Client: The target is an ANTAR domain-containing protein from Streptomyces, possibly shown as just one domain of it. ANTAR domains are best known for binding RNA. The binder is an antibody Fv, a VH paired with a VL.
Target sequence: MTTTDAAKRHRAARTAGRRTPQTGVSRDGAPDPADELREQVRQLQQAVVSHAVVDQAIGMVVALGRVTPDQGWAVLKEVSQHTNVKLRSVAELILAWARTGALPAEIRAALEEALDRHGPTQIPGAPPPW
Starting VH and VL: VH: EVQLVESGGGLVQPGGSLRLSCAASEFPSDDYQMSWVRQAPGKGLEWVSVINKAGYTYYADSVKGRFTISRDNSKNTLYLQMNSLRAEDTGVYYCARSDDFDLQYWGQGTLVTVSS VL: DIQMTQSPSSLSASVGDRVTITCQASQDALDNLNWYQQKPGKAPKLLIFDTTKLETGVPSRFSASGSGTDFTFTISSLQPEDIATYYCHQNLFSRETFGQGTRLEIK

In silico complex, binder last:
Amino acid sequence: MTTTDAAKRHRAARTAGRRTPQTGVSRDGAPDPADELREQVRQLQQAVVSHAVVDQAIGMVVALGRVTPDQGWAVLKEVSQHTNVKLRSVAELILAWARTGALPAEIRAALEEALDRHGPTQIPGAPPPW
Amino acid sequence: EVQLVESGGGLVQPGGSLRLSCAASEFPSDDYQMSWVRQAPGKGLEWVSVINKAGYTYYADSVKGRFTISRDNSKNTLYLQMNSLRAEDTGVYYCARSDDFDLQYWGQGTLVTVSS
Amino acid sequence: DIQMTQSPSSLSASVGDRVTITCQASQDALDNLNWYQQKPGKAPKLLIFDTTKLETGVPSRFSASGSGTDFTFTISSLQPEDIATYYCHQNLFSRETFGQGTRLEIK
């Protein structure tokens, strides 16, 4: 049922993003078409922003670890699993760290360990660092 | 249909041990994060422990060092080994499955009573 | 650990009423705030996740809002089947916590 679980997670996100608020609804209950469109645009824009946060964190990991984007994804996934923090929250914490210099110690430790496993120093035969 | 069935609860004296089981059906239990949540009589919910898809385990401070979460993939079963039980461990223990950290599927619970 | 303070502890309302329950986190939860419904003798049921998102199959009269440390759960028009205890829940870090619950009864 792995396909069902992925579809459920994807559907839940789409359902939440498709919620239509009833702002501007008259007393007869019929939604104003313009209000429905504005809500749909807002929901789509929110989904784009949410995916962008993870993509931005991948980019930061790529720079920090000198890894590929796929490896950057793997690093974030490992940090999420090792700390039991949602991937989106790991990404948000890393992006806040880029601006503020603050990162919870548990997240920092997991990130450093994951970078050691995925970074260039894990390539067999790598030249000496001098 | 996703089903979670807890068993192994019962009456035990303080200092004793119990092993709770949660039989999972319709999904491989190692594909998901699995949790134990308990509820003392007349009280609220308390998170107890989790094992995630990668096999890492985490515990509430109140049970750390005394409880061990594990799973047996050949039996598709989650376990909670509870040692050094105390009166405050009394309650209904629920098994739950998460797709993305949120507790979406719950069993019916099994009662653990720790009493002299 | 993030502590959750939920209020009120109990509430009586009439069918059709708007019901509001609040939770306050002791520190920023980064939108990792969920709401569960537990009917007498039953396991809890997830209603709302990621602070505002309705779980599949949950009626639209349920909604939630908030961010950071202050969160609100609302039933827009109370129905008889909504008799339950409601819990907020944070799951930002590995040690998750629940609010103490709000028991909702129909007058």
How does this starting design sit?

Consultant: Every structure and every outcome here is computed; no binding has been measured. Residues are numbered sequentially along each chain. In the predicted pose, the binder centres on target residues 81 to 93, a helix end, a short loop and the start of the next helix. From VH, Asn52 and Tyr58 hydrogen-bond to the target's backbone at Gln81, with Tyr58 also reaching the backbone of His82 and packing against Asn84. Ala54 and Tyr56 pack nearby, on Gln81 and, for Tyr56, His82 too. Phe101 lies over the target's Asn84, Val85 and Lys86, and Asp102 forms a salt bridge with that lysine. From VL, Leu30 packs on the target's Leu93, Asn32 hydrogen-bonds to Ser89, Asp50 pairs with Lys86 and Arg88, and Phe93 covers Val85. So the surface offers a greasy strip, Val85 and Leu93, flanked by positive charge.

Client: Start with VL Asp31, in CDR-L1 near the target's Arg88. Does D31E make this binder a better binder?

Consultant: No, the prediction is that it's no different, so the template stays as it is. Asp31 only brushes Arg88, whereas the longer Glu31 forms a salt bridge with it. The likely reason this adds so little is that VL Asp50 already pairs with the same arginine.

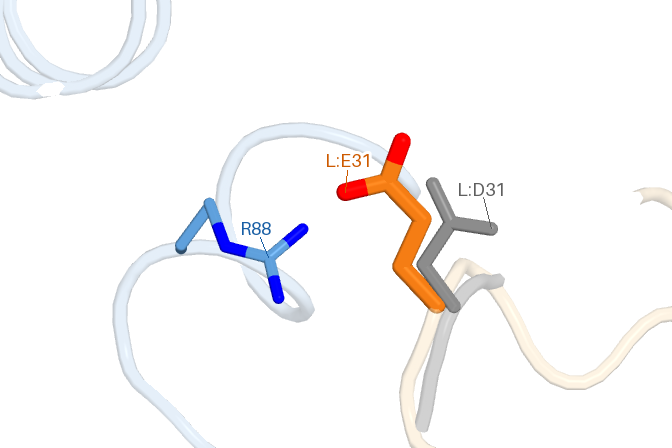
VL D31E beside the target's Arg88, with the old side chain in gray, the new one in orange and the target in blue; the old binder is laid onto the new pose. These views use one predicted model apiece and draw its polar contacts as dashes; the text follows the consensus of the predictions, so the two can differ.

Client: Next is VL Phe93, the CDR-L3 ring on the target's Val85. Is F93L bad news for the binding?

Consultant: Neither good nor bad, by the prediction, and the template is kept. Leu93 has lighter contact than the ring did, grazing the target's Asn84, Val85 and Glu106, and the pose shifts. Leucine is smaller but still greasy, which may be why the mutant holds its ground.

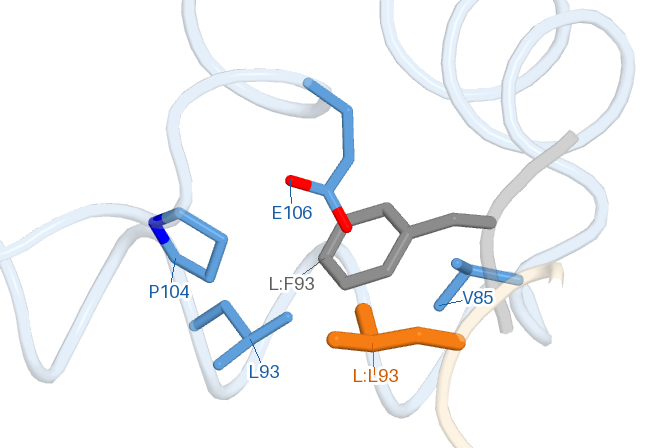
VL F93L, with the target's Val85, Leu93, Pro104 and Glu106 drawn.

Client: Judge the VH R97Q mutant, at the base of CDR-H3: does binding to the target drop?

Consultant: No, it is expected to hold steady, and the template doesn't change. Neither Arg97 nor Gln97 has a lasting contact with the target, so removing this positive charge costs nothing visible at the interface. The pose does shift, and VL Phe93 now packs on the target's Leu93, without a predicted benefit.

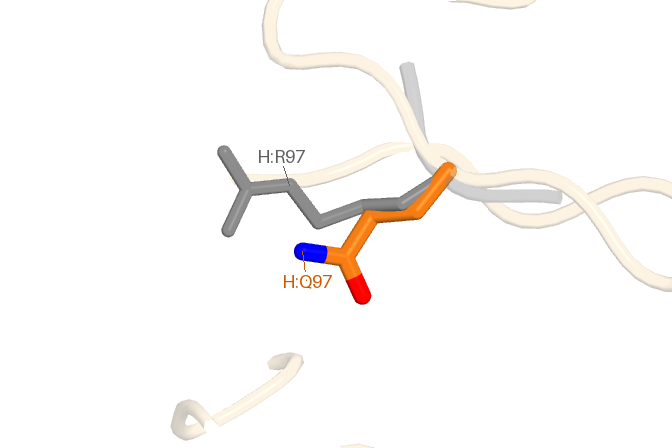
VH R97Q, with the old binder laid onto the new pose; no target residue is close enough to be drawn.

Client: VL Leu92 sits in CDR-L3, beside Phe93. If we introduce L92F, should we expect the binder to improve?

Consultant: No, expect a decline, so this swap is dropped. Leu92 touches the target's Asn84, Val85 and Ser89 only lightly. Phe92 packs fully on Val85, Ser89 and Leu93, and as the pose shifts, VH Asp100 and VL Thr56 also pick up contacts, with the target's Lys86 and Arg19. More contact, yet a worse prediction: perhaps the bulkier ring is accommodated only by disturbing an arrangement that already worked.

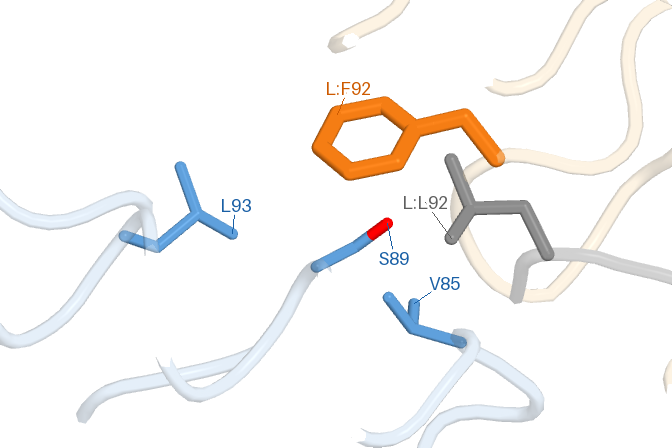
VL L92F, with the target's Val85, Ser89 and Leu93 drawn.

Client: Quick sanity check on N32H in CDR-L1 of VL: gain, loss or wash?

Consultant: Loss, as predicted, and the template stands. Asn32 hydrogen-bonds to the target's Ser89. His32 gives that up, packing instead on Val85 and Lys86 and hydrogen-bonding to the lysine's backbone, in a shifted pose. One plausible reading is that small, polar asparagine suits the spot by Ser89 better than a larger ring.

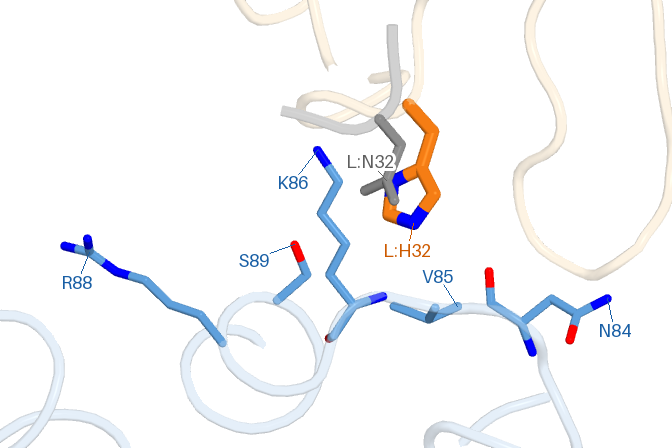
VL N32H, with the target's Asn84, Val85, Lys86, Arg88 and Ser89 drawn.

Client: Now VH Phe101, the CDR-H3 ring over the target's loop. Classify F101L as affinity-enhancing, affinity-reducing or neutral.

Consultant: Affinity-reducing, by prediction, so Phe101 remains. The ring packs on the target's Asn84, Val85 and Lys86 together; Leu101 keeps only Lys86, and the pose moves. Leucine is greasy too, but probably too small to cover the whole loop.

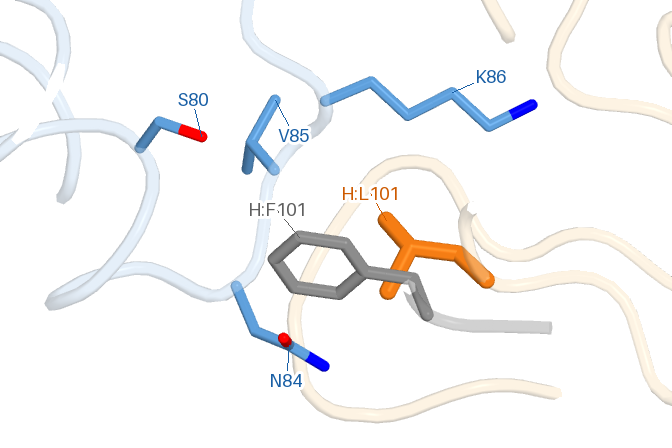
VH F101L, with the target's Ser80, Asn84, Val85 and Lys86 drawn.

Client: VH Tyr58, in CDR-H2, has both hydrogen bonds and packing. Does Y58I make this binder a better binder?

Consultant: No, it's predicted to be no different, and the template keeps its tyrosine. Ile58 loses the hydrogen bonds to the target's backbone at Gln81 and His82 but still packs on Asn84. Elsewhere, VL Phe93 trades Val85 for the target's Leu93 and Pro104. The packing that survives may be enough to offset the lost bonds.

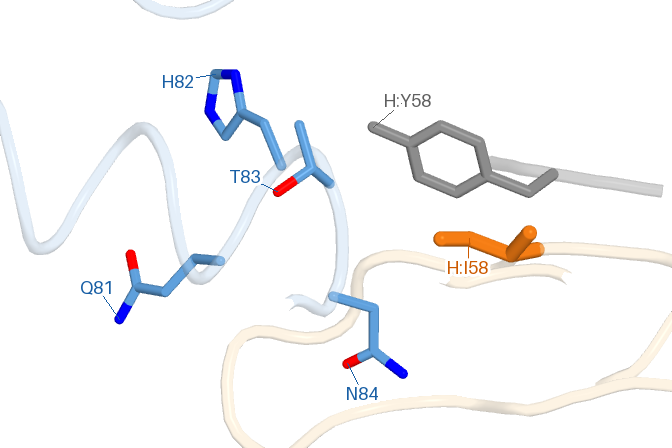
VH Y58I, with the target's Gln81, His82, Thr83 and Asn84 drawn.

Client: Back to VH position 97, this time with a shorter polar residue. Is R97N bad news for the binding?

Consultant: It's neither good nor bad in the predictions, so the template carries on unaltered. Asn97, like Arg97, has no steady contact with the target. The shifted pose brings new neighbours to the target's Arg14: a salt bridge from VH Asp102, and packing from VH Gln104 and VL Phe49. Why these bring no predicted gain is not clear from the contacts.

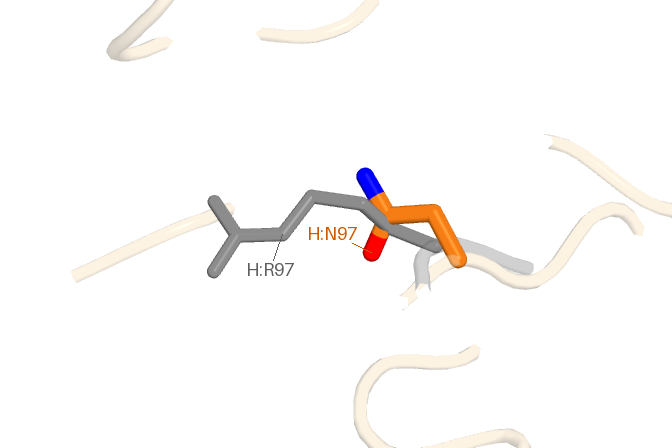
VH R97N, with the old binder laid onto the new pose; no target residue is close enough to be drawn.

Client: Judge the E26L mutant, in CDR-H1 of VH: does binding to the target drop?

Consultant: No, it should hold steady, and the template is retained. Glu26 has no steady contact with the target, and neither does Leu26. Exchanging a charge for a greasy side chain probably matters little to binding at a position this far from the target.

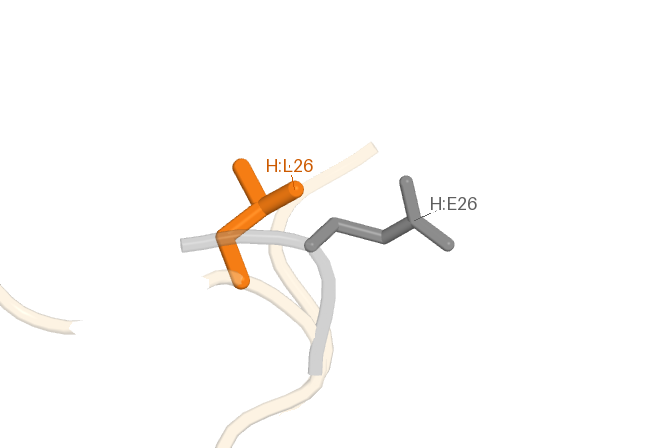
VH E26L, with the old binder laid onto the new pose; no target residue is close enough to be drawn.

Client: VL Ser94 follows Phe93 in CDR-L3. If we introduce S94Q, should we expect the binder to improve?

Consultant: No, a decline is expected, and Ser94 stays. Both the serine and the glutamine make only light contact with the target's Thr83 and Asn84. The pose shifts, but the contacts themselves don't explain the loss; the extra length of glutamine is one possible cause.

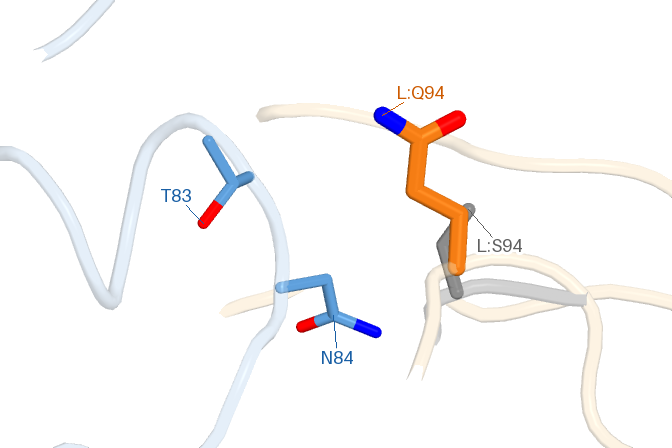
VL S94Q near the target's Thr83 and Asn84, with the old binder laid onto the new pose.

Client: VH Asn52 is the CDR-H2 residue bonded to the target's backbone at Gln81. Quick sanity check on N52Y: gain, loss or wash?

Consultant: Loss, and a large one in the predictions; the template keeps Asn52. The asparagine's hydrogen bond to the backbone of Gln81 has no dependable replacement, because the mutant's predicted pose is too uncertain to read contacts from. Tyrosine is far bulkier, so it may simply not fit where the small amide does.

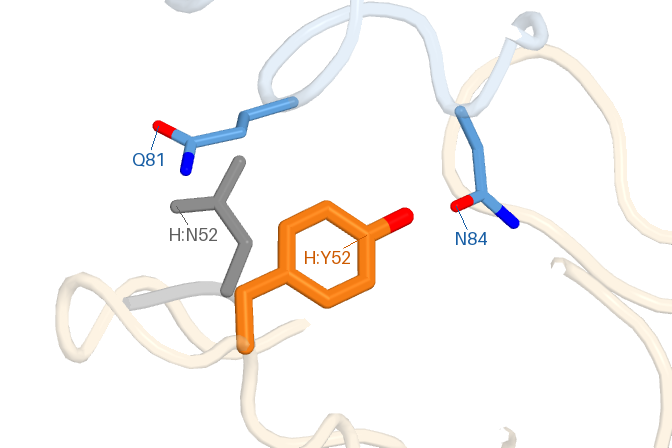
VH N52Y, with the target's Gln81 and Asn84 drawn.

Client: VL Leu30 packs on the target's Leu93. Classify L30M as affinity-enhancing, affinity-reducing or neutral.

Consultant: Affinity-reducing, according to the prediction, so it isn't taken up. Met30 still packs on Leu93, so the direct contact looks preserved. But the pose shifts and brings VL Lys53 close to the target's Arg88, positive beside positive. That repulsion may contribute to the loss.

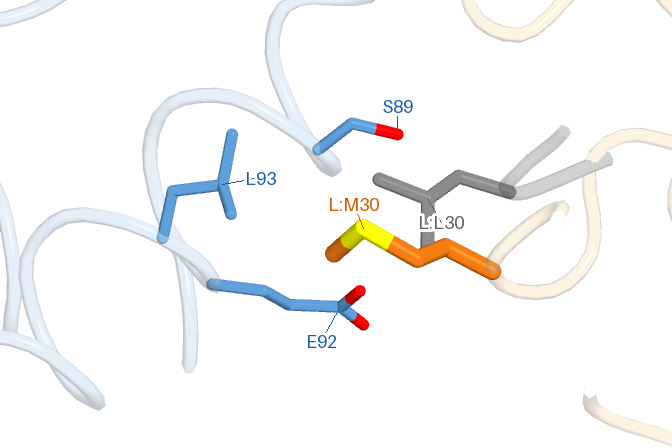
VL L30M, with the target's Ser89, Glu92 and Leu93 drawn.

Client: Then VL Lys53 itself, in CDR-L2. Does K53N make this binder a better binder?

Consultant: Yes, it's predicted to, and the mutant becomes the new template. Lys53 has no steady contact with the target, while Asn53 packs on the target's Gln43 in a shifted pose. Arginines such as Arg42 lie nearby, so losing a positive charge probably helps, and asparagine remains polar enough for these surroundings.

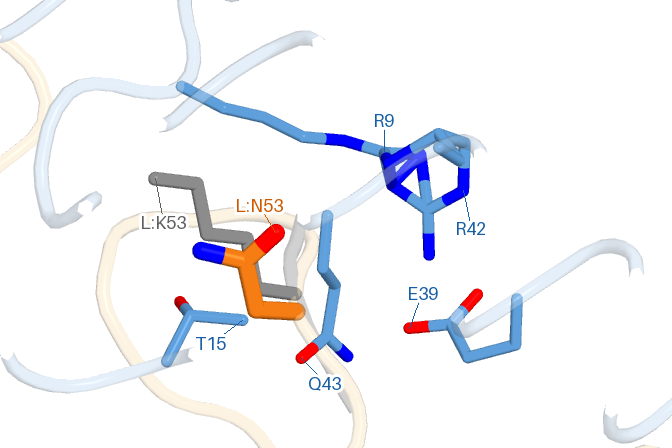
VL K53N, with the target's Arg9, Thr15, Glu39, Arg42 and Gln43 drawn and the old binder laid onto the new pose.

Client: With Asn53 now in the template, is N53R bad news for the binding?

Consultant: Yes, it's bad news by the prediction, and Asn53 is kept. Arg53 gives up the packing on Gln43 for faint contact with the target's Thr15 and Gln46. The pose shifts: VH Asp102 gains a salt bridge with the target's Lys86, but VL Asn32 loses its hydrogen bond to that lysine. Returning a positive charge to an arginine-rich area is the likely problem.

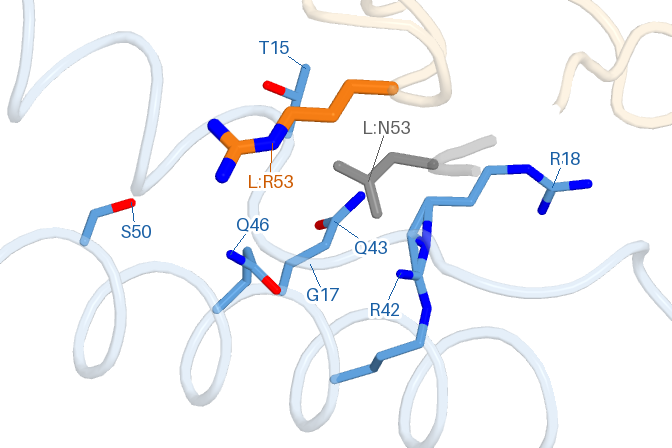
VL N53R, with the target's Thr15, Gly17, Arg18, Arg42, Gln43, Gln46 and Ser50 drawn.

Client: VL position 94 again, now made smaller. Judge the S94A mutant: does binding to the target drop?

Consultant: No, it's predicted to hold steady, and the template remains. Ala94 touches the target's Thr83 and Asn84 as lightly as Ser94 does, so the serine's hydroxyl seems to contribute little. VL Asn53 also gains a hydrogen bond to the target's Gln46, with no clear predicted benefit.

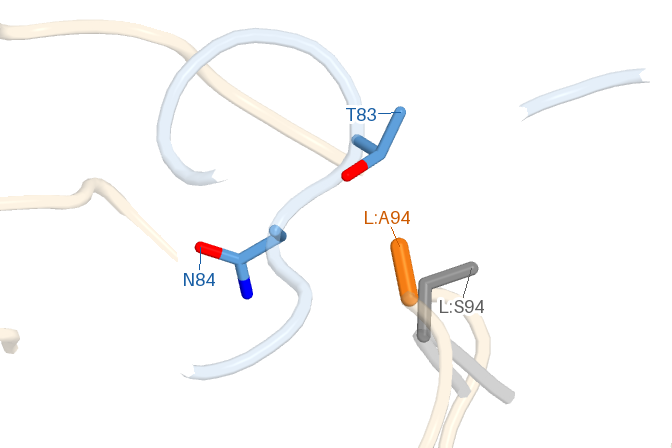
VL S94A, with the target's Thr83 and Asn84 drawn.

Client: VL Glu55 sits at the end of CDR-L2. If we introduce E55P, should we expect the binder to improve?

Consultant: No, expect it to get worse; Glu55 stays in the template. Neither residue shows a steady contact with the target, though the pose shifts, so the contacts don't settle the matter. Proline does remove a negative charge near the target's Arg18, which may be part of the cost.

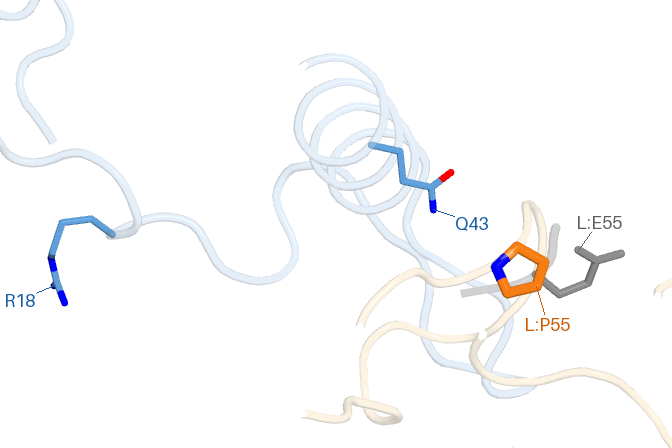
VL E55P, with the target's Arg18 and Gln43 drawn.

Client: Last, VH position 58 once more, keeping the ring but dropping the hydroxyl. Quick sanity check on Y58F: gain, loss or wash?

Consultant: Gain, as predicted, and it joins K53N in the template. Tyr58 hydrogen-bonds to the backbone of the target's His82 and packs on Asn84. Phe58 gives up the bond but packs on His82, Thr83 and Asn84, while VH Gln33 gains a hydrogen bond to Asn84. The broader ring packing probably outweighs the lost bond.

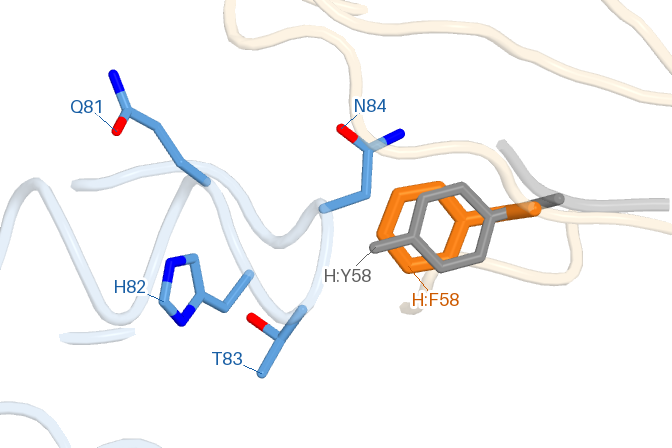
VH Y58F, with the target's Gln81, His82, Thr83 and Asn84 drawn.

Client: So which design ends up best, and what does it look like?

Consultant: The one carrying VL K53N and VH Y58F, predicted to be far better than the starting design.
Final VH and VL: VH: EVQLVESGGGLVQPGGSLRLSCAASEFPSDDYQMSWVRQAPGKGLEWVSVINKAGYTFYADSVKGRFTISRDNSKNTLYLQMNSLRAEDTGVYYCARSDDFDLQYWGQGTLVTVSS VL: DIQMTQSPSSLSASVGDRVTITCQASQDALDNLNWYQQKPGKAPKLLIFDTTNLETGVPSRFSASGSGTDFTFTISSLQPEDIATYYCHQNLFSRETFGQGTRLEIK

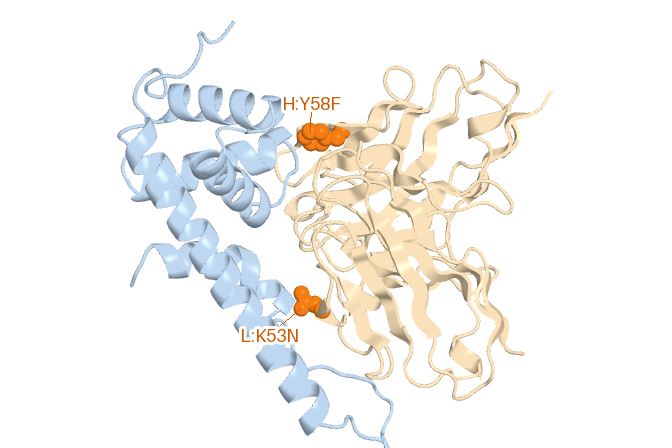
The whole final complex, with the target in pale blue, the binder in pale orange and the side chains that differ from the start as orange spheres.

Client: What does this target want from a binder?

Consultant: The predictions favor aromatic rings from VH over target residues 82 to 86. Phe101 covers Asn84, Val85 and Lys86, and leucine there falls short. At position 58, phenylalanine does best, while isoleucine merely matches tyrosine. VH Asn52 should stay small and polar: it bonds to the backbone of Gln81, and tyrosine there is the costliest swap of all.

From VL, keep Leu30 on the target's Leu93 and Asn32 by Ser89 and Lys86. Position 93 wants something greasy, though phenylalanine and leucine come out level. Position 94 tolerates serine or alanine, but not glutamine.

The target's arginines and Lys86 call for negative or neutral polar partners. In the final model, Asp50 pairs with Lys86, Glu55 with Arg14 and Arg18, and Asn53 hydrogen-bonds to Arg42. Avoid positive charge at VL position 53, where both lysine and arginine are predicted to be worse than asparagine. Don't chase contacts for their own sake, either: L92F adds several and is still predicted to lose. And VH positions 26 and 97, which don't steadily touch the target, offer little to gain from the swaps tried.